# Mutational analysis of a minibinder against a bacterial PilZ domain-containing protein

The target was a bacterial PilZ domain-containing protein, and the sequence used may represent one domain of it.

Target sequence: MKEKGKATAGYDKNKIIRQVFRLPIDERDNVSIKINGASYDVINIGTNGVGLLIDSDVPFSVDQPLPSIELHLDKDLLKLKGRVVHVSPREFQLICGIEFITPSKKDAEKIMQFLRRHRESLFGEI

Starting binder, a helical design of 72 residues: SGKELKELKRTAKKFLEMARDGNLTPQEIENFAKQVKEEAKKSPEFAREVIKGLYKTGNEEAIAIFLGVYNQ

Computed backbone of the complex, before any changes:
């Protein structure tokens, strides 16, 4: 008994394949960020943005534009624009998600090279 | 290899976070499983903690691949 065999259900294979992944970052991963001259701890990075761990008194708000982001990835310095997309509590601090706005082709390539390089080194062969 | 247990614990934390997010390739899982198996010879408690954490992720593919290598 097959009343539901139509091809309208869930066939978006691009949706299944295109997950947004963030690489976890700690203090030894040679990543730093300045936003309007202030430095913040980066806890993850992906092609579309970064996650920050910030003090509870930092005044970031959802949808806030960030016109001046300086992101250091290993030897590269990237100057980016972004937007705050979420702010949520974590114990005594806040997790702040930032989405990059239309990075240049050159900067996008540097982010992707950083992600590839660091994933390859993270679990390298014994 | 000269890699200290402290560094392997740091890698394990990232591994488990990435497993939770479904953000690991089969090769990455196999490579880390080999490292944990080797370290288990010196620190079986470390290996038990990694495996416990991996089960907590609920990532059945990562569990199957990891244990397939670890139990060889």

The site comprised a target loop running from Phe21 to Asp29, a helical stretch bearing Arg119, Leu122 and Phe123, and the tail from Gly124 to Ile126. All structures and binding effects were predicted from models, and none was measured. Each variant was made from the running best and compared with it.

## 1. Phenylalanine 15 to arginine

Mutating phenylalanine 15 to arginine in the binder's first helix produced much looser predicted binding than the starting design. Phe15 had packed against target Phe123, and the variant could not be placed reliably on the target. A charged side chain was probably a poor partner for that nonpolar ring.

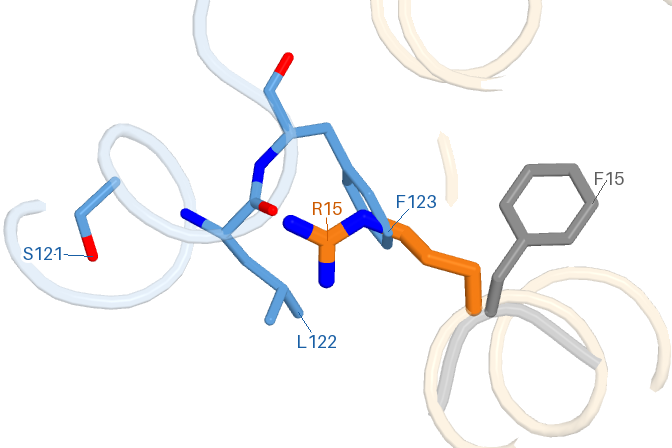
Phenylalanine 15 to arginine, overlaid on the earlier pose near target Ser121, Leu122 and Phe123, with the old side chain gray, the new one orange and target residues blue. Dashes in these pictures mark polar contacts in a single prediction; the text goes by what most predictions agree on, which may be fewer bonds.

## 2. Glutamate 28 to arginine and glutamine 35 to lysine

The second helix was modified by glutamate 28 to arginine and glutamine 35 to lysine, and predicted affinity fell sharply. Glu28 had formed a salt bridge with target Arg119 and leaned on Phe123, while Gln35 had hydrogen-bonded to the target backbone at Gly124. No dependable binding arrangement emerged. Repulsion from Arg119 was a plausible cause, although the mutations were not separated.

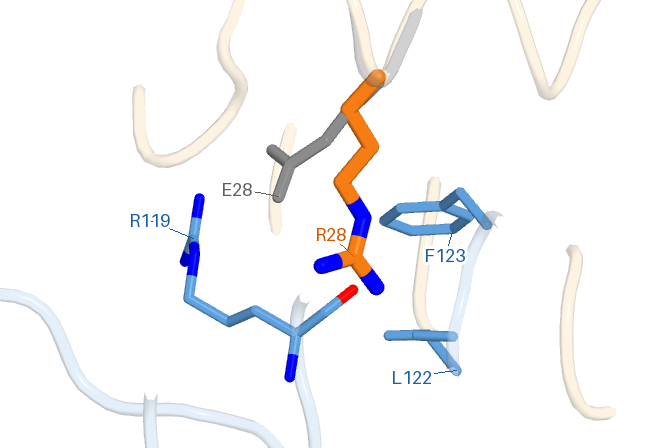
Glutamate 28 to arginine, overlaid on the earlier pose near target Arg119, Leu122 and Phe123.

## 3. Phenylalanine 15 to methionine and phenylalanine 32 to histidine

This variant combined phenylalanine 15 to methionine with phenylalanine 32 to histidine, and was predicted to destabilize binding. Both new side chains still met target Phe123, but the binder shifted. Its Lys14 gained a hydrogen bond to the backbone of target Pro24, while its loop residue Asn23 lost hydrogen bonds to the target's Arg22 backbone and Arg119. Altered packing around Phe123 may have disturbed that loop.

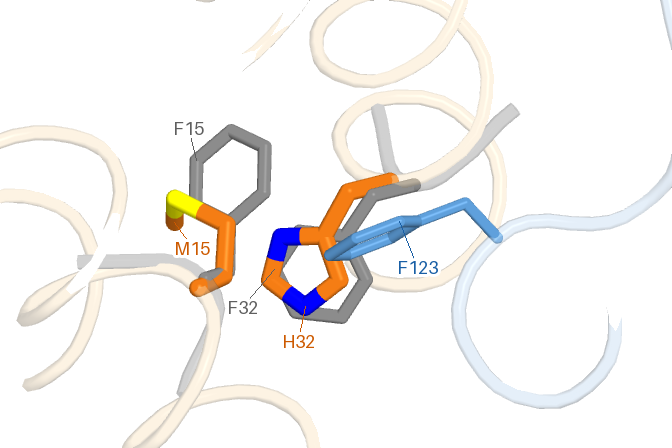
Phenylalanine 15 to methionine and phenylalanine 32 to histidine, with target Phe123.

## 4. Phenylalanine 15 to tyrosine

Changing phenylalanine 15 to tyrosine produced far looser predicted binding than the running best. Where Phe15 had rested on target Phe123, the model now gave no trustworthy complex. Tyrosine adds only a hydroxyl group, which suggested little room for extra bulk or polarity here.

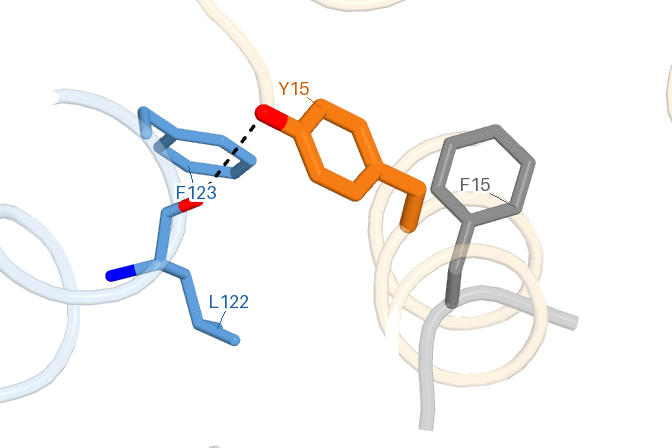
Phenylalanine 15 to tyrosine, overlaid on the earlier pose near target Leu122 and Phe123.

## 5. Glutamine 27 to lysine and tyrosine 70 to phenylalanine

With glutamine 27 to lysine and tyrosine 70 to phenylalanine, predicted affinity rose. Neither original residue had a stable contact with the target. Lys27, in the second helix, now grazed target Glu125, while Phe70, in the fourth, remained unengaged, and binder Asn31 stopped packing against target Phe123. Attraction to the acidic tail may have helped, but so faint a contact did not fully explain the gain. Both mutations were carried forward.

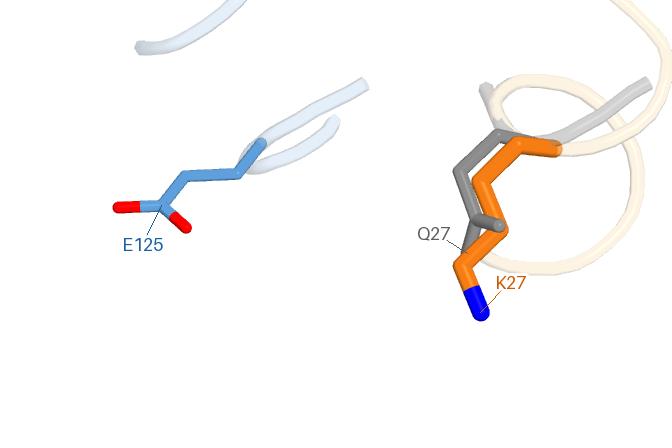
Glutamine 27 to lysine, with target Glu125.

## 6. Methionine 18 to leucine

The change was methionine 18 to leucine in the first helix, and it was destabilizing for modelled binding. Met18 had lain against target Leu23, Pro24 and Phe123. Leu18 no longer reached Leu23, and binder Asn23 lost hydrogen bonds to the target's Arg22 backbone and Arg119. The shorter, branched side chain apparently filled this space less well.

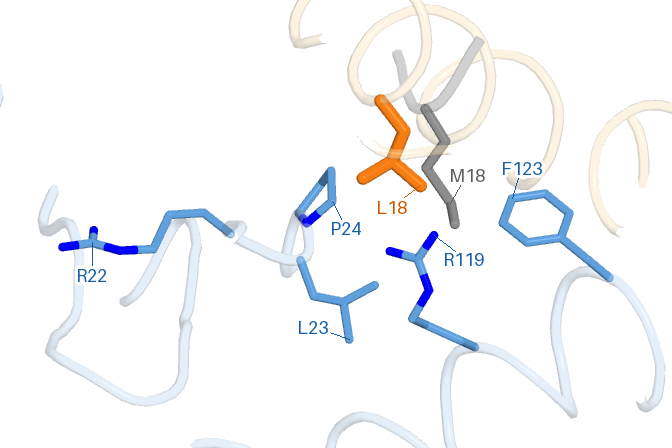
Methionine 18 to leucine, with target Arg22, Leu23, Pro24, Arg119 and Phe123.

## 7. Threonine 11 to isoleucine and lysine 56 to alanine

Threonine 11 to isoleucine, together with lysine 56 to alanine, produced tighter predicted binding than the running best. Ile11, in the first helix, retained threonine's contacts with target Leu122 and Phe123, and binder Lys14 gained a hydrogen bond to the backbone of target Pro24. Position 56, in the third helix, had no lasting target contact in either form. Isoleucine plausibly suited the hydrophobic patch better, though its contribution was not isolated. Both mutations were kept.

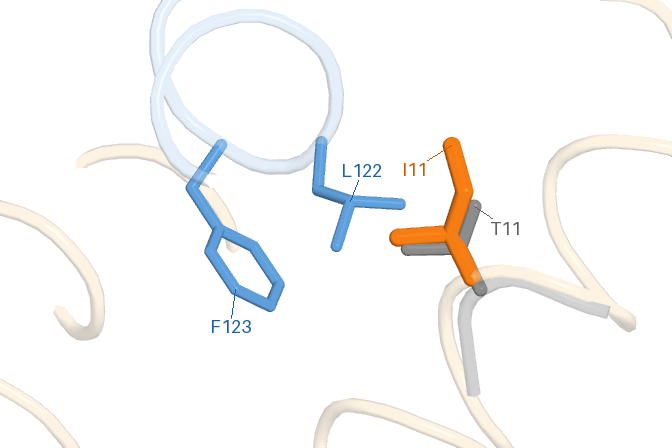
Threonine 11 to isoleucine, with target Leu122 and Phe123.

## 8. Arginine 10 to glutamate and glutamine 35 to arginine

When the binder received arginine 10 to glutamate and glutamine 35 to arginine, predicted affinity held roughly steady. Arg10, in the first helix, had formed salt bridges with target Asp26 and Asp29, despite lying near the positive Arg28. Glu10 lost these and placed a negative charge beside Asp26. Gln35 had by now only brushed target Leu122 and Phe123, whereas Arg35 packed against Ile126. Opposing effects may have cancelled, and the pair was not kept.

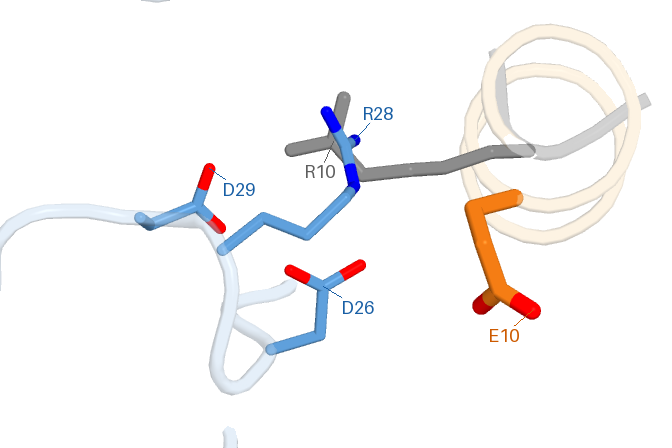
Arginine 10 to glutamate, with target Asp26, Arg28 and Asp29.

## 9. Glutamate 28 to aspartate

This variant carried glutamate 28 to aspartate, which was predicted to be strongly destabilizing for binding. Asp28 preserved the salt bridge with target Arg119 and the contact with Phe123. However, binder Asn23 lost hydrogen bonds to the target's Arg22 backbone and Arg119, and binder Lys6 came close to the similarly charged target Arg28. Pairing with Arg119 through a shorter side chain may have distorted the surrounding contacts.

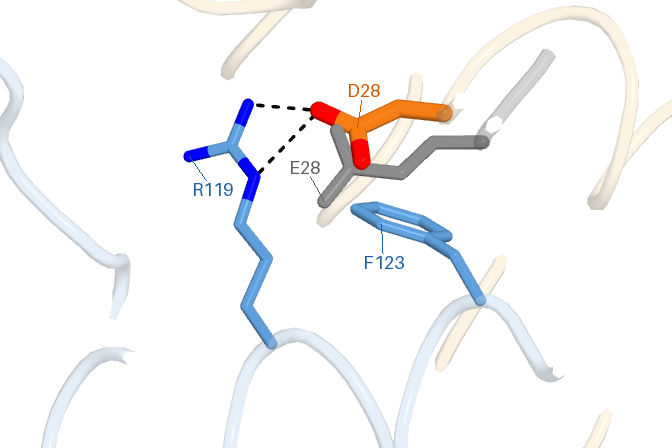
Glutamate 28 to aspartate, with target Arg119 and Phe123.

## 10. Glutamate 7 to aspartate and glutamate 17 to glycine

Glutamate 7 to aspartate and glutamate 17 to glycine, both in the first helix, produced looser predicted binding. Asp7 maintained the salt bridge with target Arg28, but Gly17 gave up the packing against target Pro24. Binder Lys27 gained a contact with target Ile126. The lost packing, or glycine's tendency to weaken helices, could have been responsible.

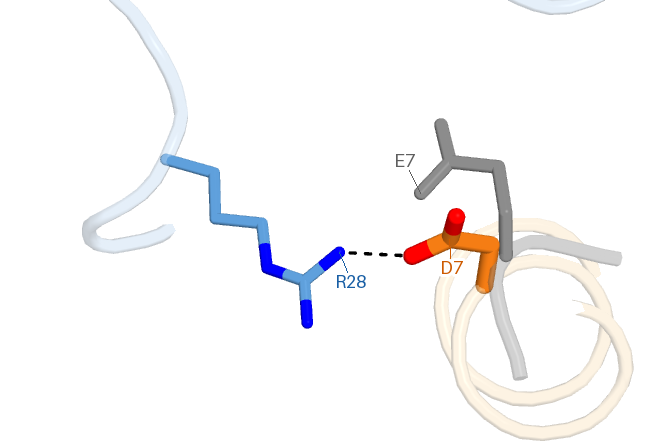
Glutamate 7 to aspartate, with target Arg28.

## 11. Glutamate 28 to tyrosine

The binder was modified by glutamate 28 to tyrosine, and its computed affinity dropped steeply. Its position on the target became uncertain. A bulky, neutral ring could not reproduce the salt bridge with target Arg119. Together with the arginine and aspartate variants, this suggested that both charge and length mattered at position 28.

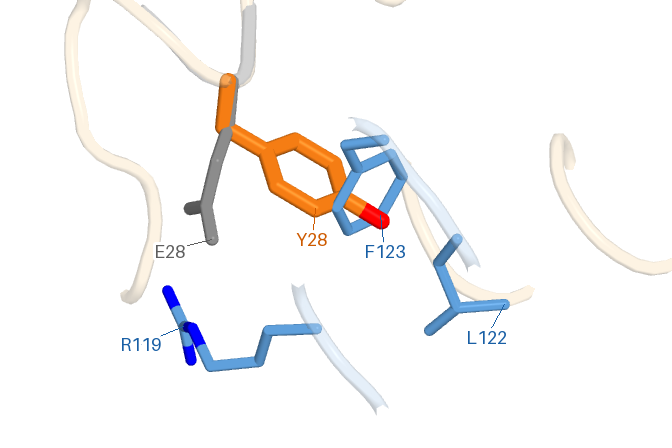
Glutamate 28 to tyrosine, overlaid on the earlier pose near target Arg119, Leu122 and Phe123.

## 12. Glutamate 17 to isoleucine and methionine 18 to glutamate

The changes were glutamate 17 to isoleucine and methionine 18 to glutamate, and the prediction was severely destabilized binding. Both original residues had touched target Pro24, with Met18 also reaching Leu23 and Phe123. The variant had no reliable bound structure. Burying a charge among these nonpolar residues was a likely penalty, but Ile17 may also have contributed.

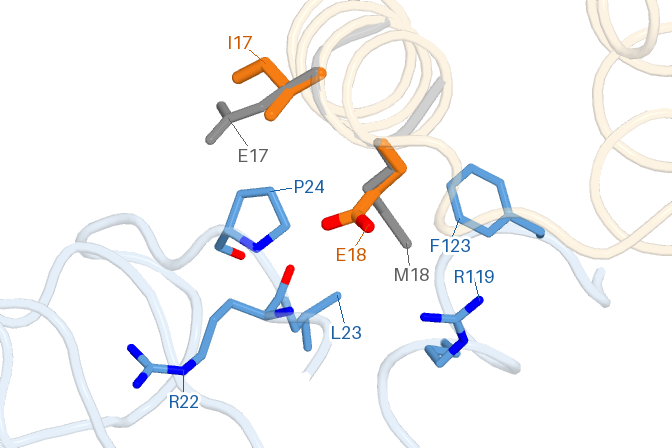
Methionine 18 to glutamate and glutamate 17 to isoleucine, overlaid on the earlier pose near target Arg22, Leu23, Pro24, Arg119 and Phe123.

## 13. Glutamine 35 to arginine

Glutamine 35 to arginine alone produced tighter predicted binding than the running best. The longer side chain exchanged marginal contacts with target Leu122 and Phe123 for packing against Ile126. Binder Lys27 also formed a salt bridge with target Glu125, and binder Asn31 settled against Gly124 and Glu125, suggesting a firmer hold on the tail. By inference, Glu10 had offset this benefit in variant 8. Arg35 was carried forward.

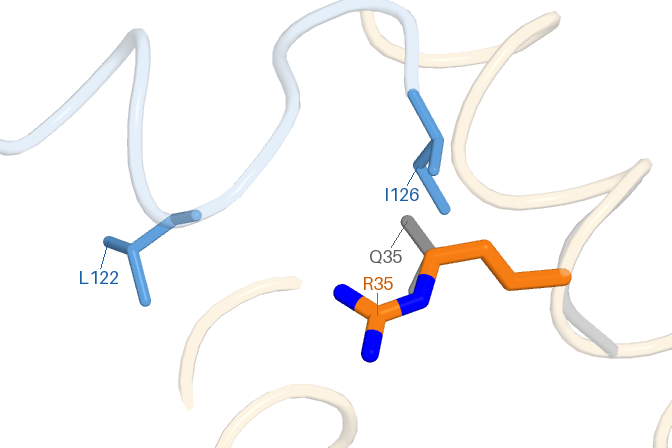
Glutamine 35 to arginine, with the earlier binder overlaid on the new pose near target Leu122 and Ile126.

## 14. Arginine 10 to tyrosine and arginine 20 to glutamate

After arginine 10 to tyrosine and arginine 20 to glutamate, predicted affinity fell. Tyr10 packed against target Asp26, Arg28 and Leu122 and hydrogen-bonded to Asp29, but lacked arginine's salt bridges. Position 20 had no persistent target contact before or after. Binder Lys14 also lost its salt bridge with target Asp26, while binder Ile11 and Phe32 lost contact with target Leu122 and Phe123, respectively. The new ring apparently did not compensate for these losses.

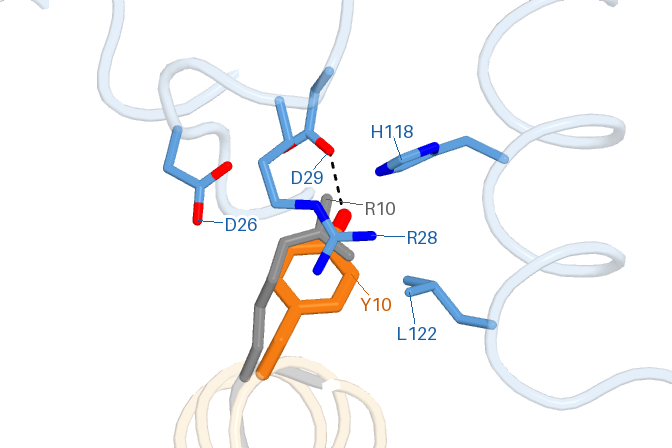
Arginine 10 to tyrosine, with target Asp26, Arg28, Asp29, His118 and Leu122.

## 15. Arginine 10 to lysine and lysine 14 to glycine

This variant paired arginine 10 to lysine with lysine 14 to glycine, and was predicted to destabilize binding greatly. Both original residues had formed salt bridges with target Asp26 and Asp29. Lys14 had also packed against target Pro24 and Leu122 and hydrogen-bonded to the Pro24 backbone. No convincing complex was obtained. Since position 10 stayed positive, removing the Lys14 side chain was the likelier cause, though it was not tested alone.

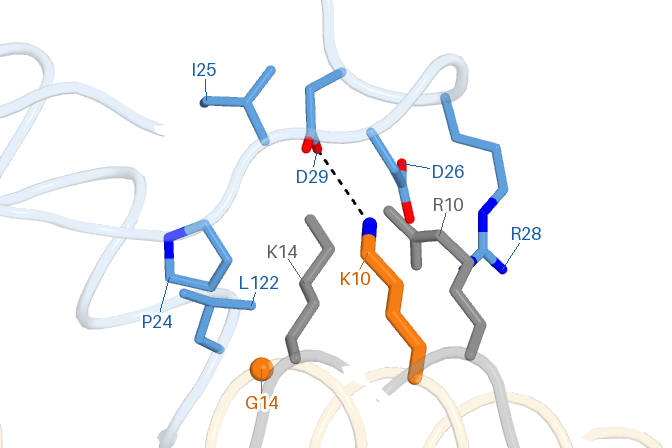
Arginine 10 to lysine and lysine 14 to glycine, with target Pro24, Ile25, Asp26, Arg28, Asp29 and Leu122.

## 16. Methionine 18 to glutamine

Methionine 18 to glutamine produced much looser predicted binding. Gln18 still touched target Pro24 and Phe123 but lost Leu23, and it hydrogen-bonded to the target's Arg22 backbone and Arg119. Binder Asn23 lost hydrogen bonds to those same partners, the binder shifted, and its Arg10 stopped packing against target Asp26. The amide appeared to compete with Asn23 while giving up hydrophobic contact.

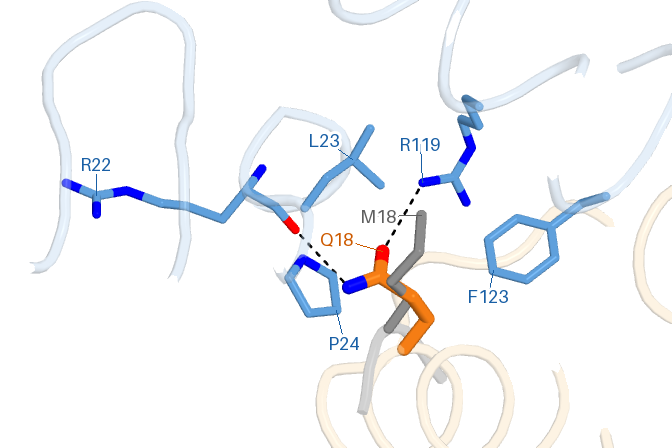
Methionine 18 to glutamine, with target Arg22, Leu23, Pro24, Arg119 and Phe123.

## 17. Glycine 22 to tyrosine

The binder's loop was modified by glycine 22 to tyrosine, and predicted affinity was essentially unchanged. Gly22 had only skimmed target Phe21, and Tyr22 found no consistent partner, so the ring seemed to add nothing. It was not retained.

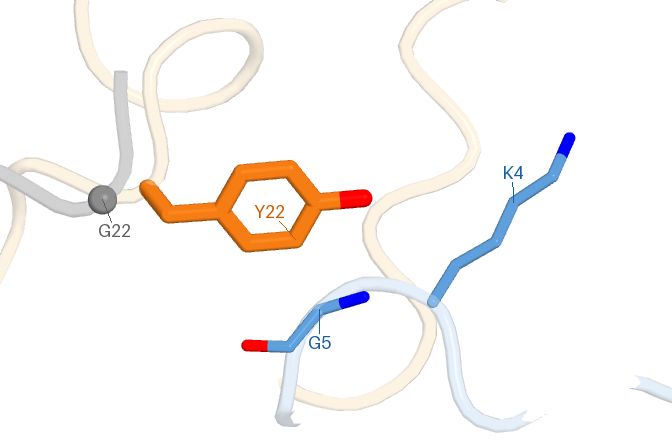
Glycine 22 to tyrosine, with target Lys4 and Gly5.

## 18. Glutamate 7 to methionine and phenylalanine 32 to threonine

The changes were glutamate 7 to methionine and phenylalanine 32 to threonine, and together they were about neutral for modelled binding. Met7 lost the salt bridge with target Arg28, and Thr32 scarcely reached target Phe123. Binder Arg35 gained a hydrogen bond to the backbone of target Leu122. Either this compensated or the lost contacts contributed little. The running best was unchanged.

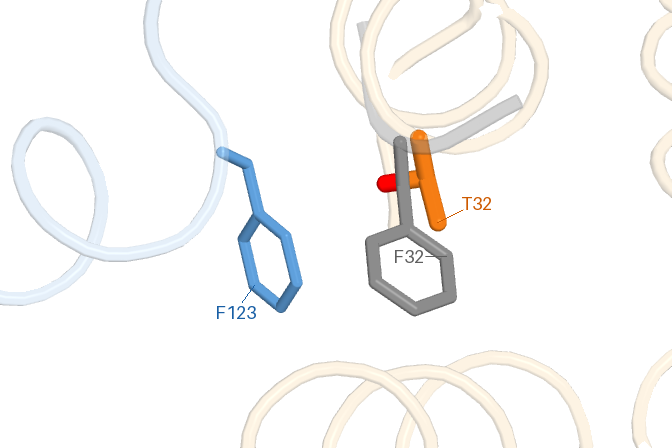
Phenylalanine 32 to threonine, with target Phe123.

## 19. Aspartate 21 to glutamate and proline 26 to aspartate

Aspartate 21 to glutamate and proline 26 to aspartate produced predicted binding comparable to the running best. Asp21, ending the first helix, had grazed target Phe21, and Glu21 also brushed Thr8 and Gln19. In the second helix, Asp26 just reached target Lys4, where proline had made no stable contact. These fringe contacts were probably too light to matter, and neither mutation was kept.

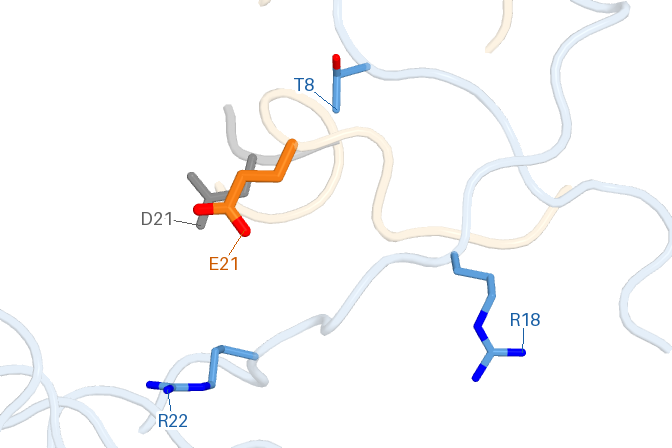
Aspartate 21 to glutamate, with target Thr8, Arg18 and Arg22.

## Final design and preferences of the target

Variant 13 was the best overall, with a confidently modelled interface and far stronger predicted binding than the starting design. It carried threonine 11 to isoleucine, glutamine 27 to lysine, glutamine 35 to arginine, lysine 56 to alanine and tyrosine 70 to phenylalanine.

Final sequence: SGKELKELKRIAKKFLEMARDGNLTPKEIENFAKRVKEEAKKSPEFAREVIKGLYATGNEEAIAIFLGVFNQ

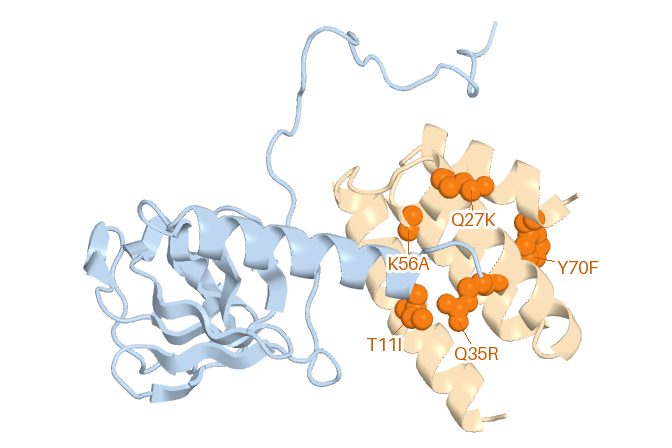
The final complex, with the target pale blue, the binder pale orange and side chains that differ from the start as orange spheres.

The predictions favored a close-fitting nonpolar surface around target Phe123, Leu122, Leu23 and Pro24. Binder Phe15 and Met18 were central to it, supported by Ile11, Leu24 and the apparently more tolerant position 32. Beside this core, they favored Glu28 paired with target Arg119, and Asn23 hydrogen-bonded to Arg119 and the Arg22 backbone. Variants that disturbed these Asn23 bonds were consistently predicted to bind more weakly.

At the edges, the models favored positive, long side chains: binder Arg10 and Lys14 toward target Asp26 and Asp29, Lys27 toward Glu125, and Arg35 against Ile126. They disfavored polar or charged replacements at binder positions 15 and 18, branching at 18, and a shorter, aromatic or positive residue at 28. Glycine at 14 or 17 also appeared best avoided, although each was tested only alongside another mutation.